# Mutations in a nanobody designed against a Bacteroidota nitrogen fixation protein

The target, a nitrogen fixation protein from Bacteroidota: MKEATSKLCPSHRCKSGSQLLGVRQDDGTVAILPQPLPVTEEFIKTVSQHETPPEQRFRFTNKCVESGCGQWSEKGCGVVERMLNYLNQVPVLDALPTCAIRKSCRWFSQRGGDACRLCSYVITEITEEEVAAYVDAMEFERPQ

The starting nanobody, numbered sequentially rather than by an antibody scheme: EVQLVESGGGLVQAGGSLRLSCVASGITVETALLAWYRQPPGNERDWVATIFSETIQYADSVKGRFTVSRDNAKNTLYLQMNSLEPEDTATYYCWDVFNDIWGQGTLVTVSS

Predicted complex (target, then binder):
């Protein structure tokens, strides 16, 4: 029986054992760091002092737990499938961005370079306020 | 407001040494996630090193030659560069990763 080779989730929670993978830029996209930084207890303490969750400002990587993940579906990771479906109407990169974890990445393993060209648009934890603003904009006008 | 000011660049012969400084205001260097990058003439910025708490990471091209440190009392980040090579010629920047703030850079020229 072959030993299972685990993949890395490129959009994981900030917890011990994770690595900092990327940073949300001013334009709202995520820039992938050249080398992931270990998420230590001191890191968690520091970023938790901010009023917003670290997953709204940063991107983390950790083991993909596959069927143990609430985002896992019949097609594998549901996040990458939704990303490709939603983001087919946004500008995509012509070339693959530099990525420190590509060879072990769940999204790359599942959908190849197409995932990488859209990866920077994914925010791990959008706020309820951001969701509400999107819904209000789509509904046009609200009586108030 | 966060500000980062690099200094210490200059002209040095191959094999020589320089120490760069990045003086910070608006943040505390001790608890910041900071990085050194460099931009060779006509090229993109390249990562050099990252420091957070006791964790320090180096690009392969500088391992063993460059050392990052900080002085918390002076709120300053340092880059000690030894055994300099002409390929190290670049403008060197410090970056406050948590706040996405860059310094203005300091030029290092390494002559053969």
């Amino acid at each position: 029986m072959k030993e299972a080779t685990s993949k890395l989730c490129p959009s994981h929670r900030c917890k011990s054992g994770s690595q900092l993978l990327g940073v949300r830029q001013d334009d709202g996209t995520v820039a992938i760091l050249p080398q992931p930084l270990p998420v230590t207890e001191e890191f968690i303490k520091t970023v938790s002092q901010h009023e917003t969750p670290p997953e709204q400002r940063f991107r983390f990587t950790n083991k993909c737990v596959e069927s143990g993940c609430g985002q896992w579906s019949e097609k594998g990771c549901g996040v990458v499938e939704r990303m490709l479906n939603y983001l087919n109407q946004v500008p995509v990169l012509d070339a693959l961005p530099t990525c420190a974890i590509r060879k072990s990445c769940r999204w790359f393993s599942q959908r190849g370079g197409d995932a990488c060209r859209l990866c920077s648009y994914v925010i791990t934890e959008i706020t309820e306020e951001e969701v509400a603003a999107y819904v209000d904009a789509m509904e046009f006008e609200r009586p108030q | 407001e966060v500000q980062l000011v690099e200094s210490g660049g200059g002209l040095v012969q191959a094999g020589g040494s320089l120490r760069l400084s990045c003086v910070a205001s608006g943040i505390t260097v001790e608890t910041a996630l900071l990085a050194w990058y460099r931009q060779p003439p006509g090229n993109e910025r390249d990562w050099v090193a990252t420091i957070f708490s006791e964790t320090i990471q180096y690009a392969d091209s500088v391992k063993g030659r460059f050392t990052v440190s900080r002085d918390n009392a002076k709120n300053t980040l340092y880059l000690q560069m030894n055994s300099l090579e002409p390929e190290d010629t670049a403008t060197y920047y410090c970056w406050d990763v948590f706040n996405d703030i860059w310094g203005q850079g300091t030029l290092v020229t390494v002559s053969s």

All structures and effects described here were computed, and none was confirmed by experiment.

1. L33R + Q57V was predicted to impair binding severely. In the starting design, the first incumbent, Leu33 of CDR1 rested against target Leu37, while Gln57 of CDR2 lay along target Gln35 and hydrogen-bonded to the backbone of Pro36. The mutant could not be placed reliably on the target. Arginine would bring a charge to a hydrophobic contact and valine cannot form the hydrogen bond, so either mutation may have been responsible.

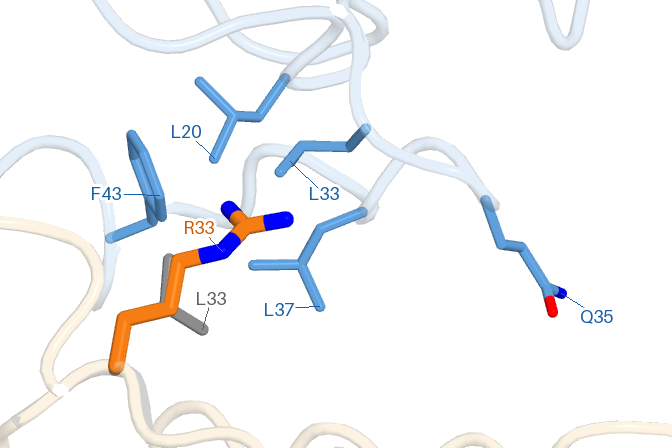
L33R, laid onto the earlier design's pose near target Leu33, Gln35 and Leu37, with the old side chain gray, the new one orange and target residues blue. The close-ups each come from a single predicted structure, whose polar contacts are dashed; only those that persist from model to model count as bonds in the text.

2. L33Q + F52Y was expected to reduce affinity sharply. The binder's Phe52, in CDR2, had nestled against target Leu37, Glu42 and Phe43, so both mutations added polar groups around the same target leucine. No dependable pose emerged, perhaps because burying an amide or a hydroxyl without a partner is costly.

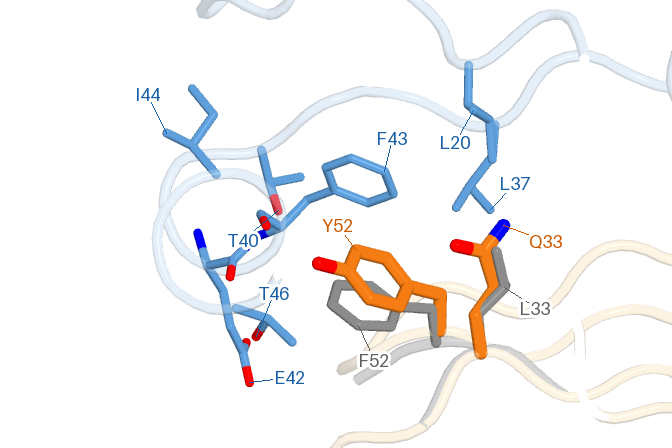
F52Y and L33Q, laid onto the earlier design's pose, with target Leu20, Leu37, Glu42 and Phe43.

3. For S53T + Y58P, a large loss of affinity was predicted. In CDR2, Ser53 had hydrogen-bonded to target Glu42, and Tyr58 had only grazed target Gln35. The mutant's placement was uncertain. Threonine retains a hydroxyl but adds a methyl branch, while proline could have distorted the backbone beside the binder's Gln57.

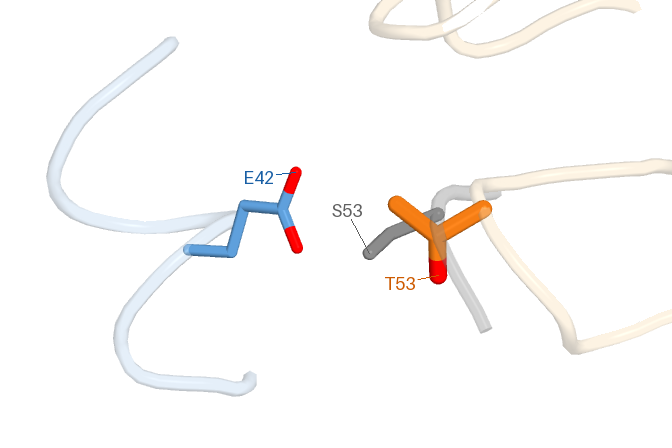
S53T beside target Glu42.

4. S53L + Q57L was expected to hurt badly. Both CDR2 residues had supplied hydrogen bonds, Ser53 to target Glu42 and Gln57 to the backbone of target Pro36, and leucine side chains can make neither. The model found no convincing pose, which suggested that hydrophobic bulk was a poor substitute for these polar links.

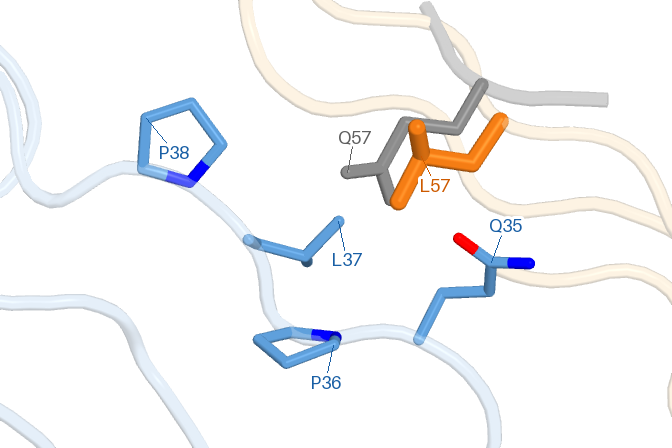
Q57L with target Gln35, Pro36, Leu37 and Pro38.

5. The prediction for F52H + Q57D was strongly impaired binding, and the binding mode became unclear. Histidine offered a smaller, more polar ring than the binder's Phe52 to target Leu37 and Phe43. Aspartate is shorter than the Gln57 it replaced and lacks the amide donor that a backbone carbonyl, such as that of target Pro36, would need.

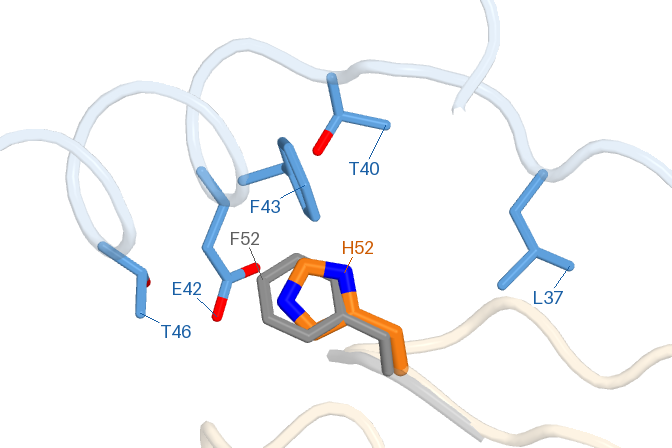
F52H among target Leu37, Thr40, Glu42, Phe43 and Thr46.

6. S53G + D100E was expected to reduce affinity greatly. Asp100, in CDR3, had sat close to the like charge of target Asp26, and glutamate preserved that charge on a longer arm. Glycine meanwhile removed the hydroxyl that had engaged target Glu42. The pair plausibly gave up an attraction without relieving a repulsion, although no trustworthy pose was available to show it.

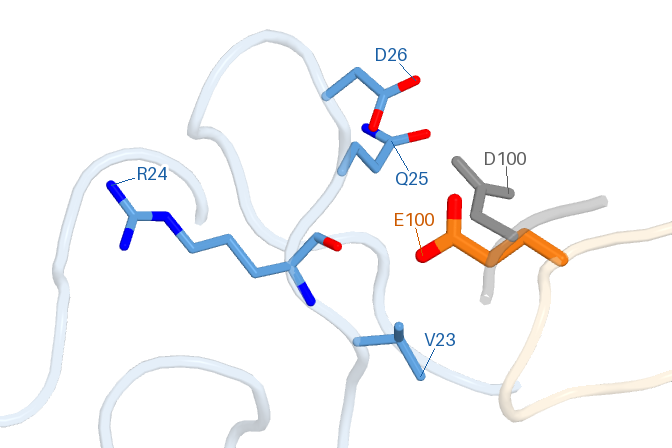
D100E near target Val23, Arg24, Gln25 and Asp26.

7. S53V + Y58N was predicted to impair binding. Here the mutant retained a pose: its Val53 merely brushed target Glu42, where serine had formed a hydrogen bond, and its Asn58 lost tyrosine's light touch on target Gln35. The missing bond seemed the likelier cost. Since valine is shaped like threonine, this milder loss also cast suspicion on the proline in mutant 3.

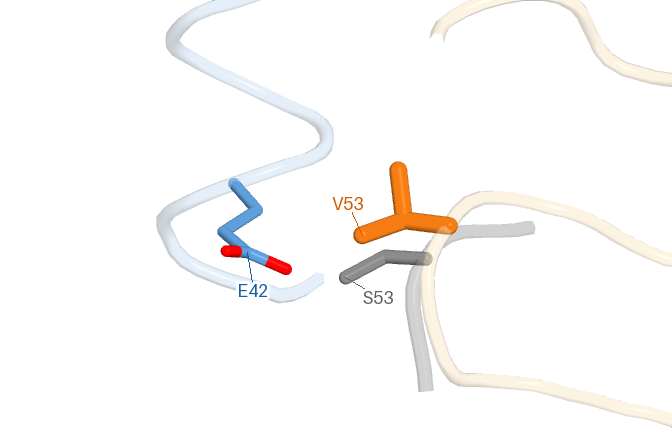
S53V next to target Glu42.

8. A steep drop in affinity was expected from S53N + D100H. Histidine removed the binder's negative charge near target Asp26 but introduced a bulky ring. Asparagine can donate a hydrogen bond to target Glu42, though with a different reach from serine. With the complex poorly defined, any benefit of one mutation could have been masked by the other.

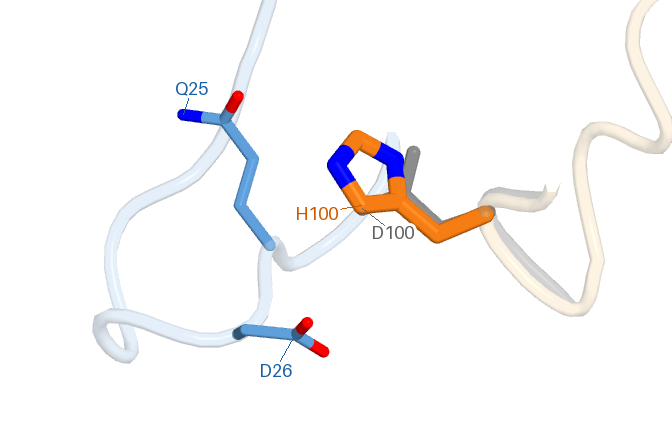
D100H, laid onto the earlier design's pose, beside target Gln25 and Asp26.

9. Q57Y + V97F was predicted to hurt considerably. The binder's Val97, in CDR3, had made only glancing contact with target Val23, and Gln57 had fitted along target Gln35 and Pro36. The mutant had no well-supported pose. Two aromatic rings may have crowded these sites, and tyrosine was unlikely to reproduce glutamine's bond to the target backbone.

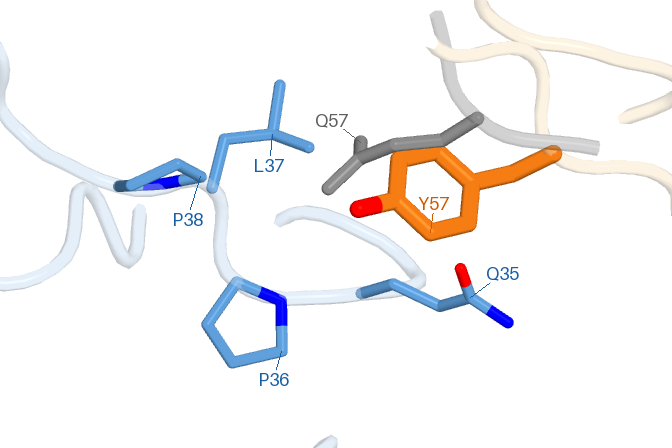
Q57Y alongside target Gln35, Pro36, Leu37 and Pro38.

10. With S53E + D100G, binding was predicted to be heavily impaired, and the nanobody's position was left in doubt. Glycine removed the acid near target Asp26, but glutamate put a new one where the binder's Ser53 had bonded to target Glu42. One repulsion was probably exchanged for another, and glycine may also have loosened CDR3.

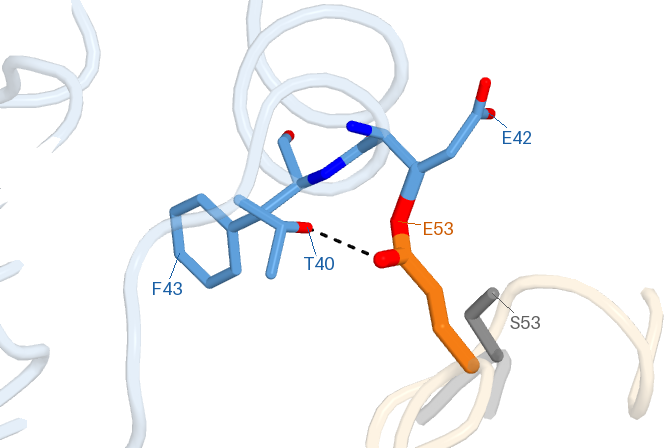
S53E with target Thr40, Glu42 and Phe43.

11. F52Y + D100P was expected to cause a major reduction in affinity. As in mutant 2, tyrosine added a hydroxyl to the binder's ring against target Leu37, Glu42 and Phe43, and again no credible pose resulted. The repetition hinted at a preference for phenylalanine, but proline, though it removed the charge near target Asp26, could itself have strained CDR3.

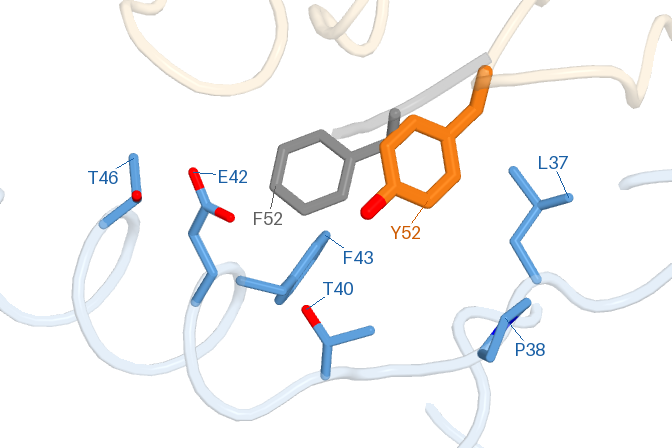
F52Y surrounded by target Leu37, Pro38, Glu42, Phe43 and Thr46.

12. Y58F + D100E was expected to hurt. The binder's new Phe58 skimmed target Gln35 just as tyrosine had. Its Glu100 gained contact with target Val23 and Gln25 yet remained near Asp26, so the extra contact apparently did not make up for keeping an acid there. The loss was smaller than in mutant 6, which shared D100E, pointing to S53G as an added burden in that case.

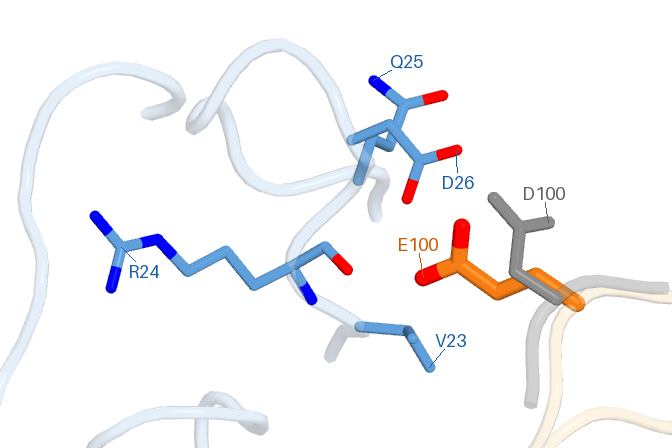
D100E shown with target Val23, Arg24, Gln25 and Asp26.

13. S53A + F98L was predicted to impair binding drastically. Phe98 of CDR3 had lain against target Phe43, Thr46, Val47 and Phe58, a largely hydrophobic patch that leucine would probably cover less fully. Alanine also removed the hydrogen bond to target Glu42. The mutant could not be docked with confidence, and the starting design remained the incumbent.

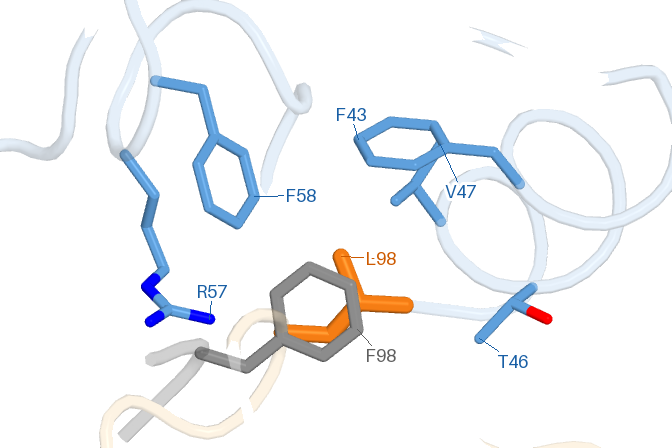
F98L facing target Phe43, Thr46, Val47, Arg57 and Phe58.

14. A32S + L33A was predicted to improve binding. Position 32 of CDR1 made no persistent target contact as either alanine or serine, and the binder's Ala33 touched target Leu37 only lightly, where leucine had pressed against it. These contacts did not explain the gain. A small nonpolar side chain may have let neighbouring residues settle, unlike the long, polar arginine and glutamine tried earlier, but serine could also have contributed. This mutant became the incumbent.

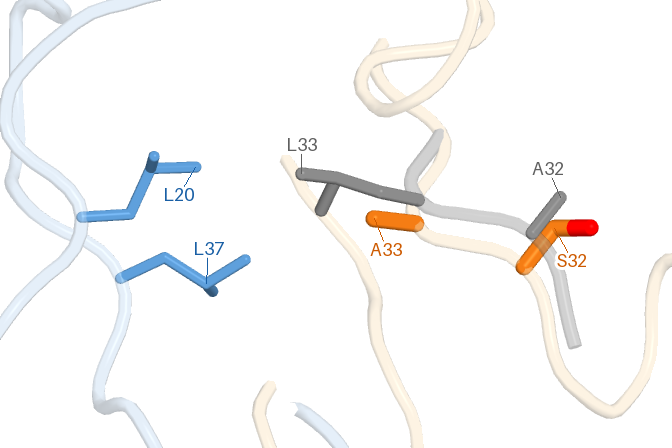
L33A and A32S with target Leu20 and Leu37.

15. Added to the new incumbent, T50S + F98L was expected to reduce affinity substantially. Thr50 of CDR2 had leaned on target Leu37, and serine lacks its methyl group. Leucine again replaced the binder's aromatic ring against target Phe43 and Phe58. No reliable pose survived, possibly because both mutations thinned the hydrophobic contact.

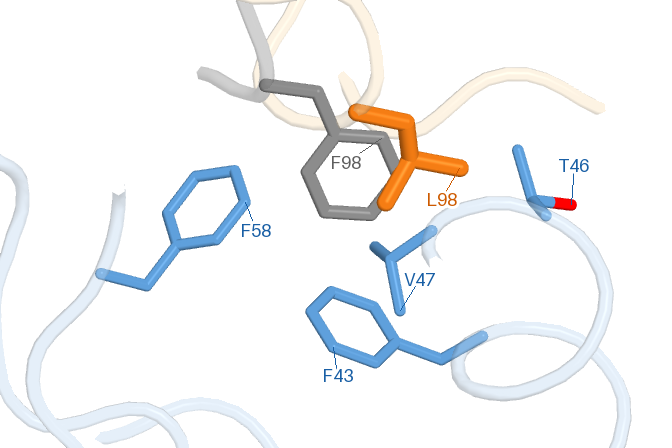
F98L by target Phe43, Thr46, Val47 and Phe58.

16. Y58L + F98T was also made from that incumbent and was predicted to impair binding profoundly, leaving the complex unresolved. The binder's Tyr58 had been marginal, just reaching target Gln35, whereas its Phe98 had covered the hydrophobic patch around target Phe43. Small, polar threonine was therefore the likelier cause, in keeping with both F98L mutants.

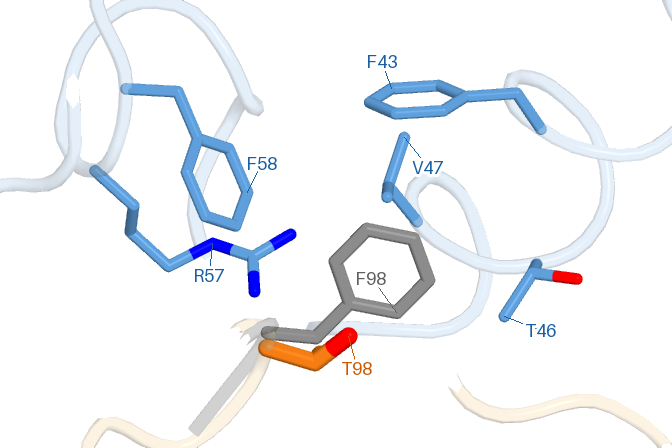
F98T, laid onto the earlier design's pose, with target Phe43, Thr46, Val47, Arg57 and Phe58.

17. V97I + D100N was expected to enhance affinity over the incumbent. The binder's Ile97 kept the same faint contacts as valine with target Leu20, Val23 and Phe58. Its Asn100 shed the charge near target Asp26, settled against Val23 and hydrogen-bonded to the backbone of Arg24. A neutral amide of aspartate's size thus appeared to suit this site, although it was never tested alone. Both mutations were kept.

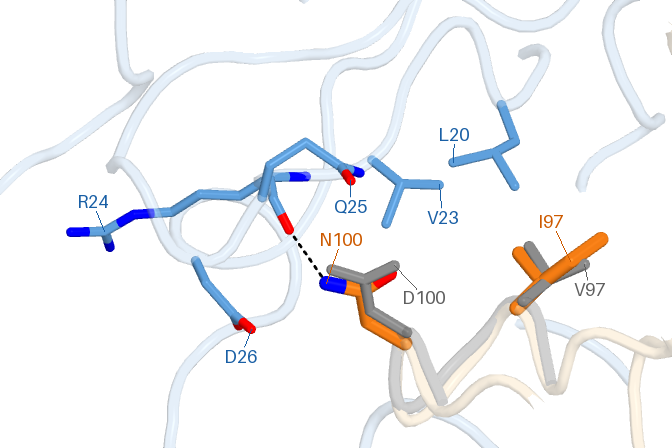
D100N and V97I with target Leu20, Val23, Arg24, Gln25 and Asp26.

The best design carried A32S + L33A + V97I + D100N. It had a confidently modelled interface and was predicted to bind far better than the starting nanobody.

Its sequence: EVQLVESGGGLVQAGGSLRLSCVASGITVETSALAWYRQPPGNERDWVATIFSETIQYADSVKGRFTVSRDNAKNTLYLQMNSLEPEDTATYYCWDIFNNIWGQGTLVTVSS

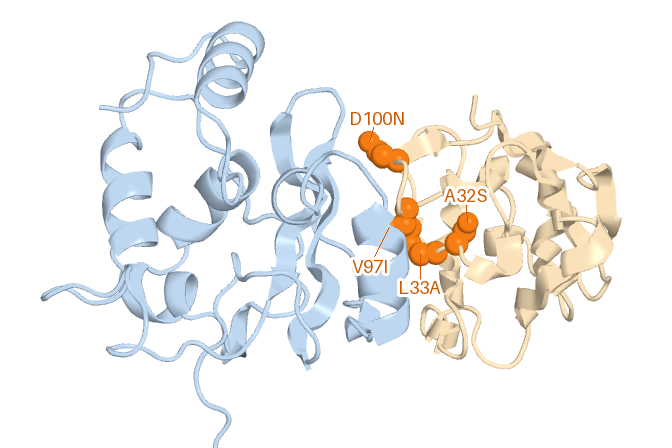
The final complex, with the target pale blue, the binder pale orange and the side chains that differ from the start as orange spheres.

For this target, the predictions favored two phenylalanines on the binder: Phe52 against target Leu37, Glu42 and Phe43, and Phe98 against target Phe43, Thr46, Val47 and Phe58. They also favored retaining the hydrogen bonds from binder Ser53 to target Glu42 and from binder Gln57 to the backbone of target Pro36. Every mutant that altered one of these positions fared worse, though always with a second mutation present. Three unmutated binder residues completed the interface, with Trp47 on target Pro34 and Gln35, Thr55 on target Leu37, and Trp95 on target Val23 and Leu33.

The predicted gains came with a small nonpolar residue at binder position 33, alongside Ser32, and a compact neutral amide at position 100, alongside Ile97. The results argued against long polar side chains at binder position 33, acids facing target Asp26 or Glu42, and smaller or more polar substitutes for either phenylalanine. Removing the charge at position 100 did not guarantee a gain, since the histidine, glycine and proline mutants all lost; the favored asparagine also supplied a hydrogen bond to the target backbone.